# Substitutions in a nanobody against a DUF6933 domain-containing protein

The target was a DUF6933 domain-containing protein from Gammaproteobacteria.

Target sequence: MTGPQKGHSRKPMIRLHCTKKLLAKLPLHASGSLKPKRPLPHAANDESESPLSGWHANLLTIQRRNCVLFVHDRTRFPLLATCLTKPDFAELDWWFQDALMNTLLKSGANEAQMGAAESALAELVCDSECDRSVQATMNRMGQDLEHLIWYDRLSISDLAPYRTGAWLADRPCTVKGVKGAIWPKREMLALLDTVKR

Starting nanobody, numbered sequentially along the chain: QVQLVESGGGSVQAGGSLRLSCAASGYTFLSYNFAWFRQAPGKGDERVAVIYTAFGPTNYADSVKGRFTISQDNAKNTVYLQMNSLKPEDTALYYCASGDIDADSPRYDNWGQGTQVTVSS

In silico complex, binder last:
């Protein structure tokens, strides 16, 4: 008789709530994990969530190029990945982490905050659930991005995604049901101060 | 100008270890991200590992997580890739690359010539 098997420790995950357009681009297992990089044969319901878990993401088509806008549920911190190809969608978790780390750097994250973010990273698990408040913020940020591109005559292929994400993060957001504005950059950096290992 | 020179490649049996080095001349490490890529015969480039500046946050391809470790030594201007529990599918030409943080792009502007790693069964 054996006790709990080694390697059955809880594995944290990051829940990504995708719009239907984005979900259609993603090669997913039934669990919501990405193929082919993460063959997860068992049900996803046993996973614990990372302190950074809870994001919404939308597919934006800008100048005929596919982009993804991510927005963190609690802090509304945005990430932008531009000009993704079909292979890039299969590697969305890489682009998520890359955008997070570089957008935090552009937002002035210090060494402890960067280490906290790294320690809280986990496998993305995607679904189609929707929080209307976060989706409203995500839609507004997408419109702000498209307006910036049009007014400044920018090419999406030359857009600086990390600096642009940091710019979106450094703007006040009005959240339904919350008095006053929140500042996604300040909220995310404050959250990371609580996550330090 | 900036230069990246890889070394430490070679042949090893499955289960073995190798440590790759990337000598980075002309760099201020706080201004750059460094990455290792690999290209197996007949395949495109695969992102293997990245280290984000001197702070040391890292990202790894799923195929190497837990086996490979990227690190840096700022005093020696060198980036390392420690490869443990090597498998035949790790056989590839390994490249070191750097991306300027101020260029604000997911592209890597500077590439080494590569060092061959061959893992036999």

Nothing here was measured: all structures and outcomes were computed predictions.

## 1. Tyr52Thr and Asp104Ser

Predicted binding after Tyr52Thr and Asp104Ser was greatly reduced. In the parent sequence, CDR2's Tyr52 hydrogen-bonded to target Asp98 and lay against Met101 and Asn102, while CDR3's Asp104 touched target Ala160 and formed a salt bridge with Arg163. The mutant could not be placed reliably on the target. Losing the ring, the charge or both could have been responsible, and neither substitution was kept.

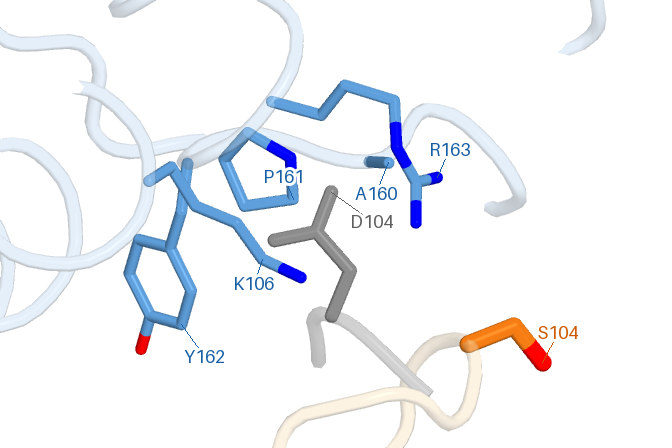
Asp104Ser overlaid on the parent's pose, with the old side chain gray, the new one orange and target residues, including Ala160 and Arg163, blue. These views use one predicted model apiece and draw its polar contacts as dashes; the description keeps to bonds found in a majority of the models.

## 2. Phe55Tyr and Asp102Trp

With Phe55Tyr and Asp102Trp in place, the nanobody was predicted to bind more loosely. Phe55 in CDR2 had rested against target Leu105, Glu111 and Met114, and Asp102 in CDR3 had made a backbone hydrogen bond to target Arg163. No dependable pose emerged, and the effects of the added hydroxyl and the bulky indole could not be separated. Both were dropped.

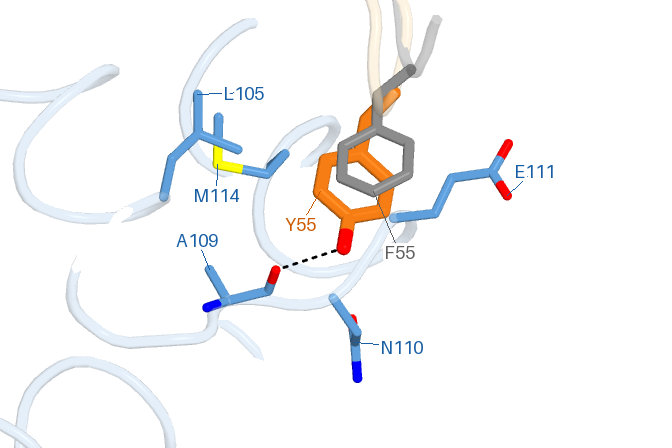
Phe55Tyr beside target Leu105, Glu111 and Met114.

## 3. Val50Met

Modelled binding after Val50Met was much weaker, so valine stayed. This CDR2 residue had sat against target Trp94, whereas the mutant had no convincing docked position. The longer, more flexible methionine may not have fitted a space suited to a compact side chain.

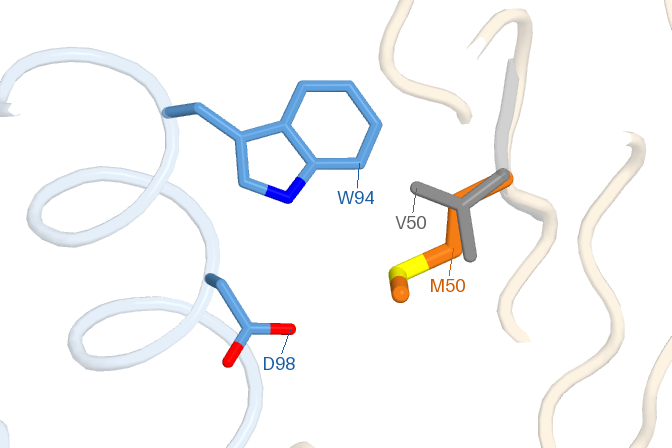
Val50Met beside target Trp94 and Asp98.

## 4. Phe55Val

Swapped into the parent sequence, Phe55Val severely impaired predicted binding and was discarded. The ring had covered target Leu105, Glu111 and Met114, and without it the complex became uncertain. Valine is also hydrophobic, which suggested that this patch needed phenylalanine's reach and broad face.

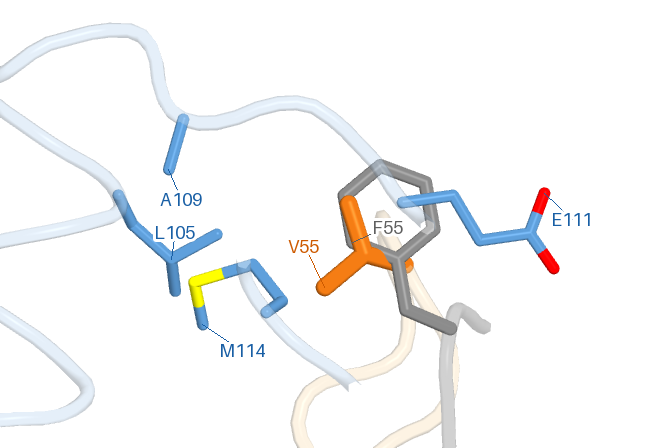
Phe55Val with target Leu105, Glu111 and Met114.

## 5. Tyr52Asn and Asp104Ile

Computed binding after Tyr52Asn and Asp104Ile fell sharply, leaving the parent sequence unchanged. The pair removed the phenol that bonded to target Asp98 and the carboxylate that paired with target Arg163. As in mutant 1, there was no trustworthy pose and no way to blame either position alone.

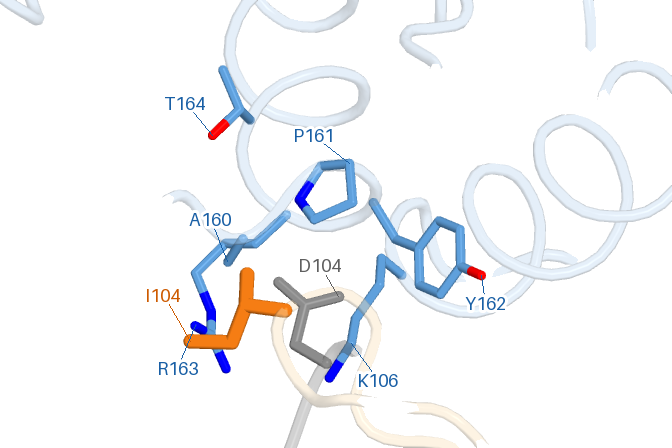
Asp104Ile overlaid on the parent's pose, near target Ala160 and Arg163.

## 6. Asp104Leu

Once Asp104Leu was introduced, the nanobody was predicted to bind far more tightly, and this mutant became the parent sequence. Position 104 gave up target Ala160 and Arg163 and settled against Asp158. Elsewhere, framework Arg47 switched its salt bridge from target Glu91 to Asp98, while binder Ala54 and Ile101 picked up target Leu105 and Asn102, respectively.

A neutral side chain may have been more comfortable near acidic Asp158, letting the interface reseat. The original salt bridge was evidently dispensable, which cast suspicion on the Tyr52 substitutions in mutants 1 and 5, although serine and isoleucine were never tested alone at 104.

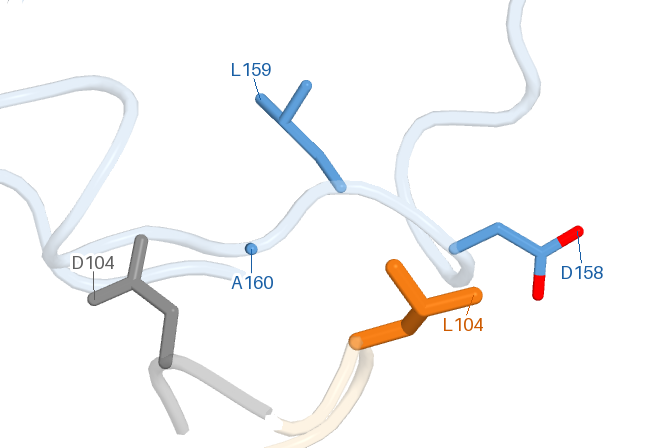
Asp104Leu near target Asp158, Leu159 and Ala160, with the earlier binder overlaid on the mutant's pose.

## 7. Phe55Tyr and Asn59Ser

Predicted binding after Phe55Tyr and Asn59Ser, both in CDR2, was weaker. Tyr55 met the same target residues as phenylalanine: Leu105, Asn110, Glu111 and Met114. Ser59 preserved the hydrogen bond to target Gln97 but no longer reached Leu121. Either that lost packing or a hydroxyl on a partly greasy patch could have been the cost. Neither substitution went forward.

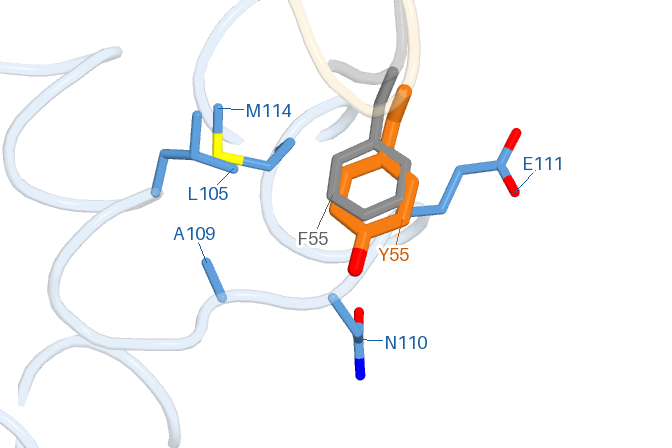
Phe55Tyr among target Leu105, Asn110, Glu111 and Met114.

## 8. Asn33Val and Tyr52Met

Placed in the parent sequence, Asn33Val and Tyr52Met badly impaired modelled binding and were dropped. Asn33 in CDR1 had hydrogen-bonded to target Asn102, and Tyr52 to target Asp98. Neither nonpolar replacement could supply those side-chain bonds, a plausible explanation, though the mutant gave no reliable pose to check.

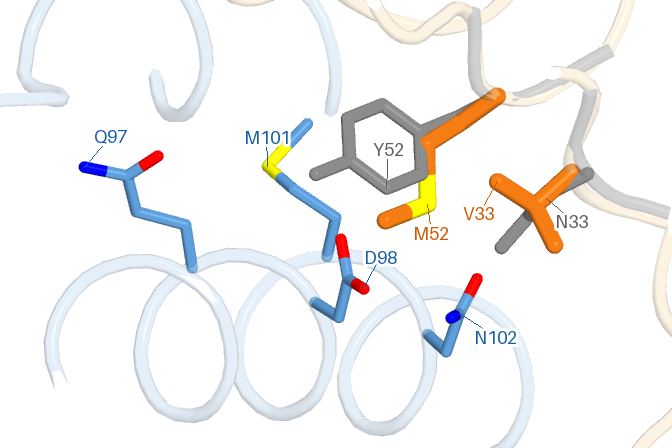
Tyr52Met and Asn33Val overlaid on the parent's pose, near target Asp98, Met101 and Asn102.

## 9. Asp102Trp

Expected binding after Asp102Trp alone was greatly reduced, so aspartate stayed. In the current parent sequence it formed salt bridges with target Lys106 and Arg163, while the mutant could not be docked with confidence. This basic spot probably favored a small acid over a large neutral ring.

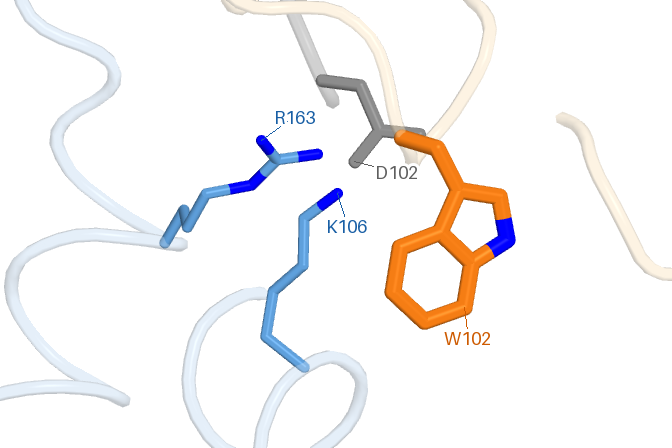
Asp102Trp beside target Lys106 and Arg163.

## 10. Tyr52His

With Tyr52His, the nanobody was predicted to bind far more loosely, and the mutant was set aside without a credible pose. Tyrosine had hydrogen-bonded to target Asp98 while packing against it and Met101. Histidine is aromatic and polar but shorter, so it may have been unable to do both jobs. This time the loss belonged to position 52 alone.

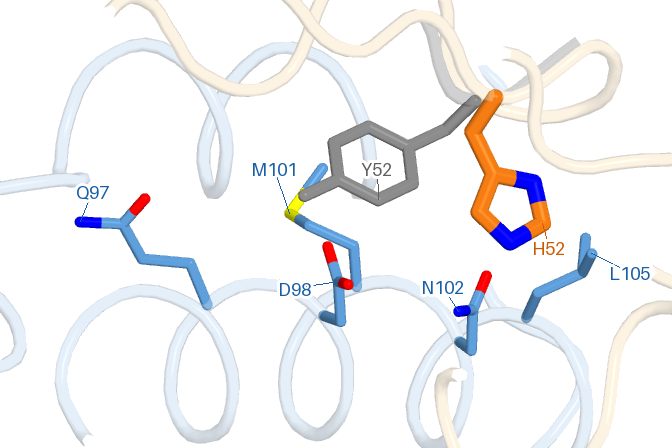
Tyr52His overlaid on the parent's pose, near target Asp98 and Met101.

## 11. Pro57Trp

Computed binding after Pro57Trp was much weaker, and proline was retained. In CDR2 it had nestled against target Met101, Met114 and Glu118. Tryptophan lost Met114 but added target Gln97, Asp98 and Leu121. Meanwhile, binder Thr58 lost its hydrogen bonds to target Glu118, and binder Arg47 returned from target Asp98 to Glu91. The indole apparently gained its contacts by displacing more useful ones.

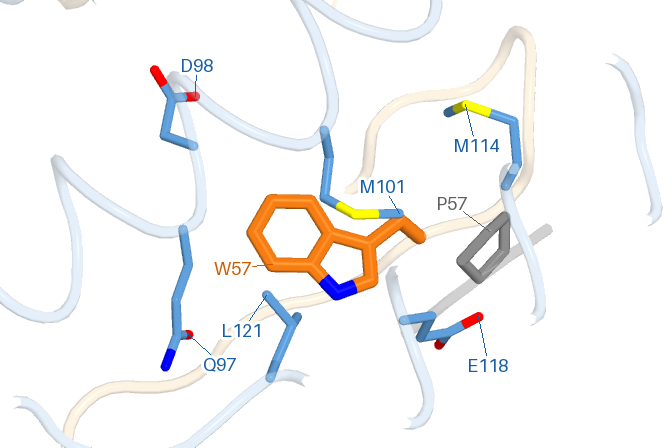
Pro57Trp among target Gln97, Met101, Met114, Glu118 and Leu121.

## 12. Arg107Trp

Introduced into the parent sequence, Arg107Trp strongly impaired predicted binding and was rejected. This CDR3 arginine had lain against target Trp95, and the mutant's placement was unresolved. A flexible cation may have suited that ring and nearby target Asp88 better than a rigid indole did.

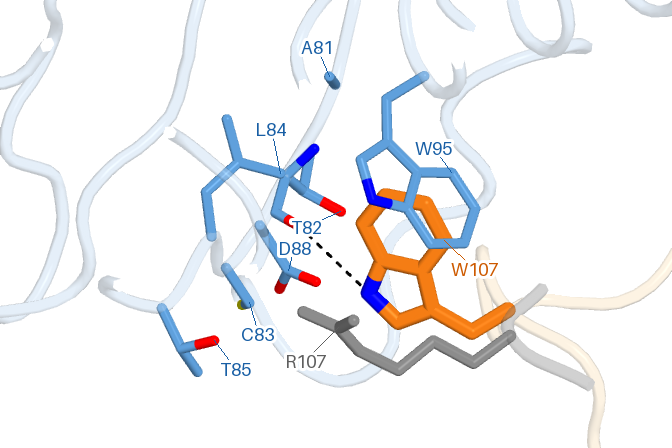
Arg107Trp near target Cys83, Asp88 and Trp95.

## 13. Thr58Ser

Modelled binding after Thr58Ser improved, and the substitution joined the parent sequence. Serine preserved this CDR2 position's backbone and side-chain hydrogen bonds to target Glu118, while binder Tyr52 gained contact with target Asn102. Removing a methyl group may have eased the fit, but the local contacts did not explain the gain.

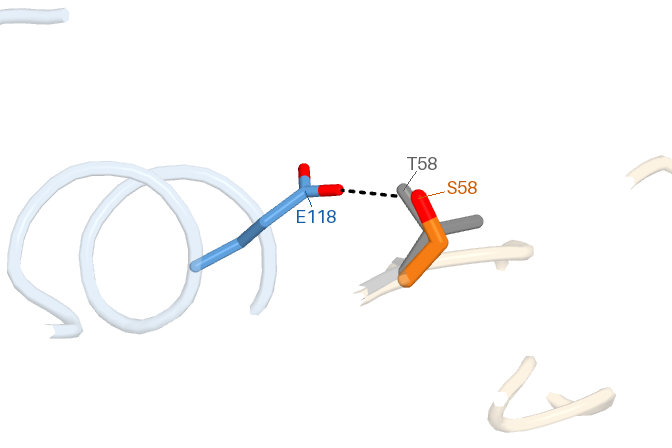
Thr58Ser beside target Glu118.

## 14. Asn59Phe and Arg107Lys

Carrying Asn59Phe and Arg107Lys, the nanobody was expected to bind much more loosely, so neither was kept. Phe59 touched target Gln97, Met101, Glu118 and Leu121 but sacrificed the Gln97 hydrogen bond. In this parent sequence, Arg107 had bonded to the target's Cys83 backbone, paired with Asp88 and leaned on Trp95. Lys107 only grazed target Trp95, Asp98 and Tyr162, hinting that charge alone could not replace arginine's flat guanidinium group.

Binder Pro106 also lost target Pro161 and Tyr162, and binder Arg47 again traded target Asp98 for Glu91. Either substitution could have driven the decline.

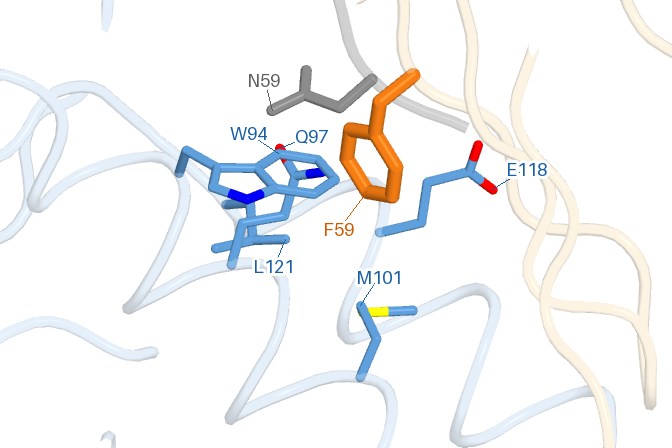
Asn59Phe among target Gln97, Met101, Glu118 and Leu121.

## 15. Gly99Ala and Leu104Tyr

Predicted binding after Gly99Ala and Leu104Tyr was stronger, and both CDR3 substitutions were kept. Where leucine had touched only target Asp158, tyrosine spread across Ser157, Asp158 and Leu159, although binder Tyr52 lost target Asn102. Position 99 made no consistent target contact before or after. The broader packing was a plausible cause, but alanine might also have stiffened the loop.

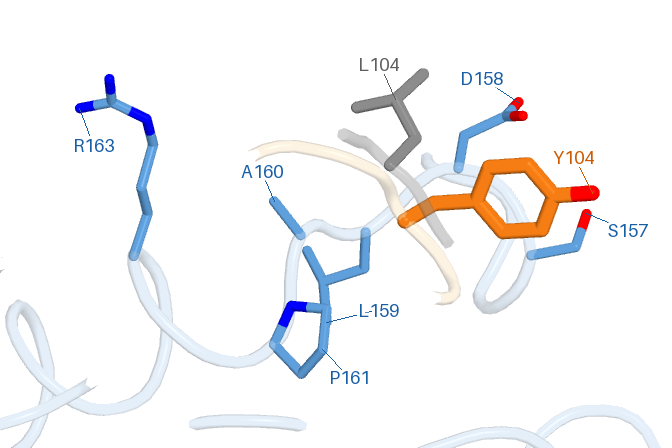
Leu104Tyr beside target Ser157, Asp158 and Leu159.

## What the predictions favored

The best design carried Thr58Ser, Gly99Ala and Asp104Tyr. It had a confidently modelled interface and was predicted to bind far better than the starting nanobody.

Final sequence: QVQLVESGGGSVQAGGSLRLSCAASGYTFLSYNFAWFRQAPGKGDERVAVIYTAFGPSNYADSVKGRFTISQDNAKNTVYLQMNSLKPEDTALYYCASADIDAYSPRYDNWGQGTQVTVSS

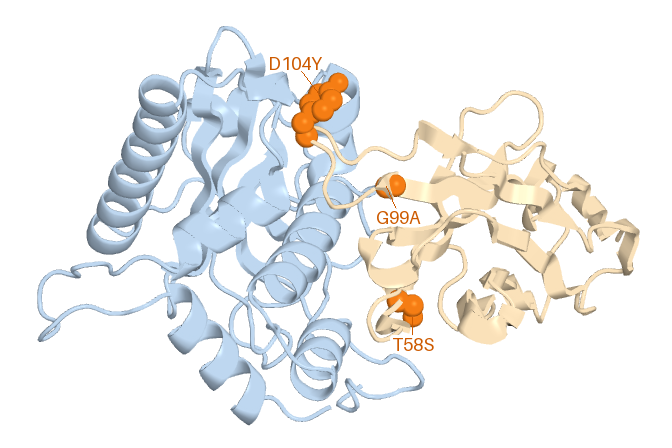
The whole final complex, with the target pale blue, the binder pale orange and side chains that differ from the start as orange spheres.

Against the target's helical face, the predictions favored a CDR2 with compact Val50 and Pro57, tyrosine at 52 for target Asp98, and phenylalanine at 55 for target Leu105 and Met114. Small polar residues at binder positions 33, 58 and 59 supplied hydrogen bonds, and framework Arg47 paired with target Asp98.

In CDR3, they favored an acid at 102 facing target Lys106 and Arg163, arginine at 107 facing target Asp88 and Trp95, and a large neutral residue at 104 against target Ser157 to Leu159. They argued against shrinking the rings at 52 and 55, lengthening residue 50, or putting tryptophan at 57, 102 or 107. Mutants that gained packing while giving up existing hydrogen bonds fared poorly.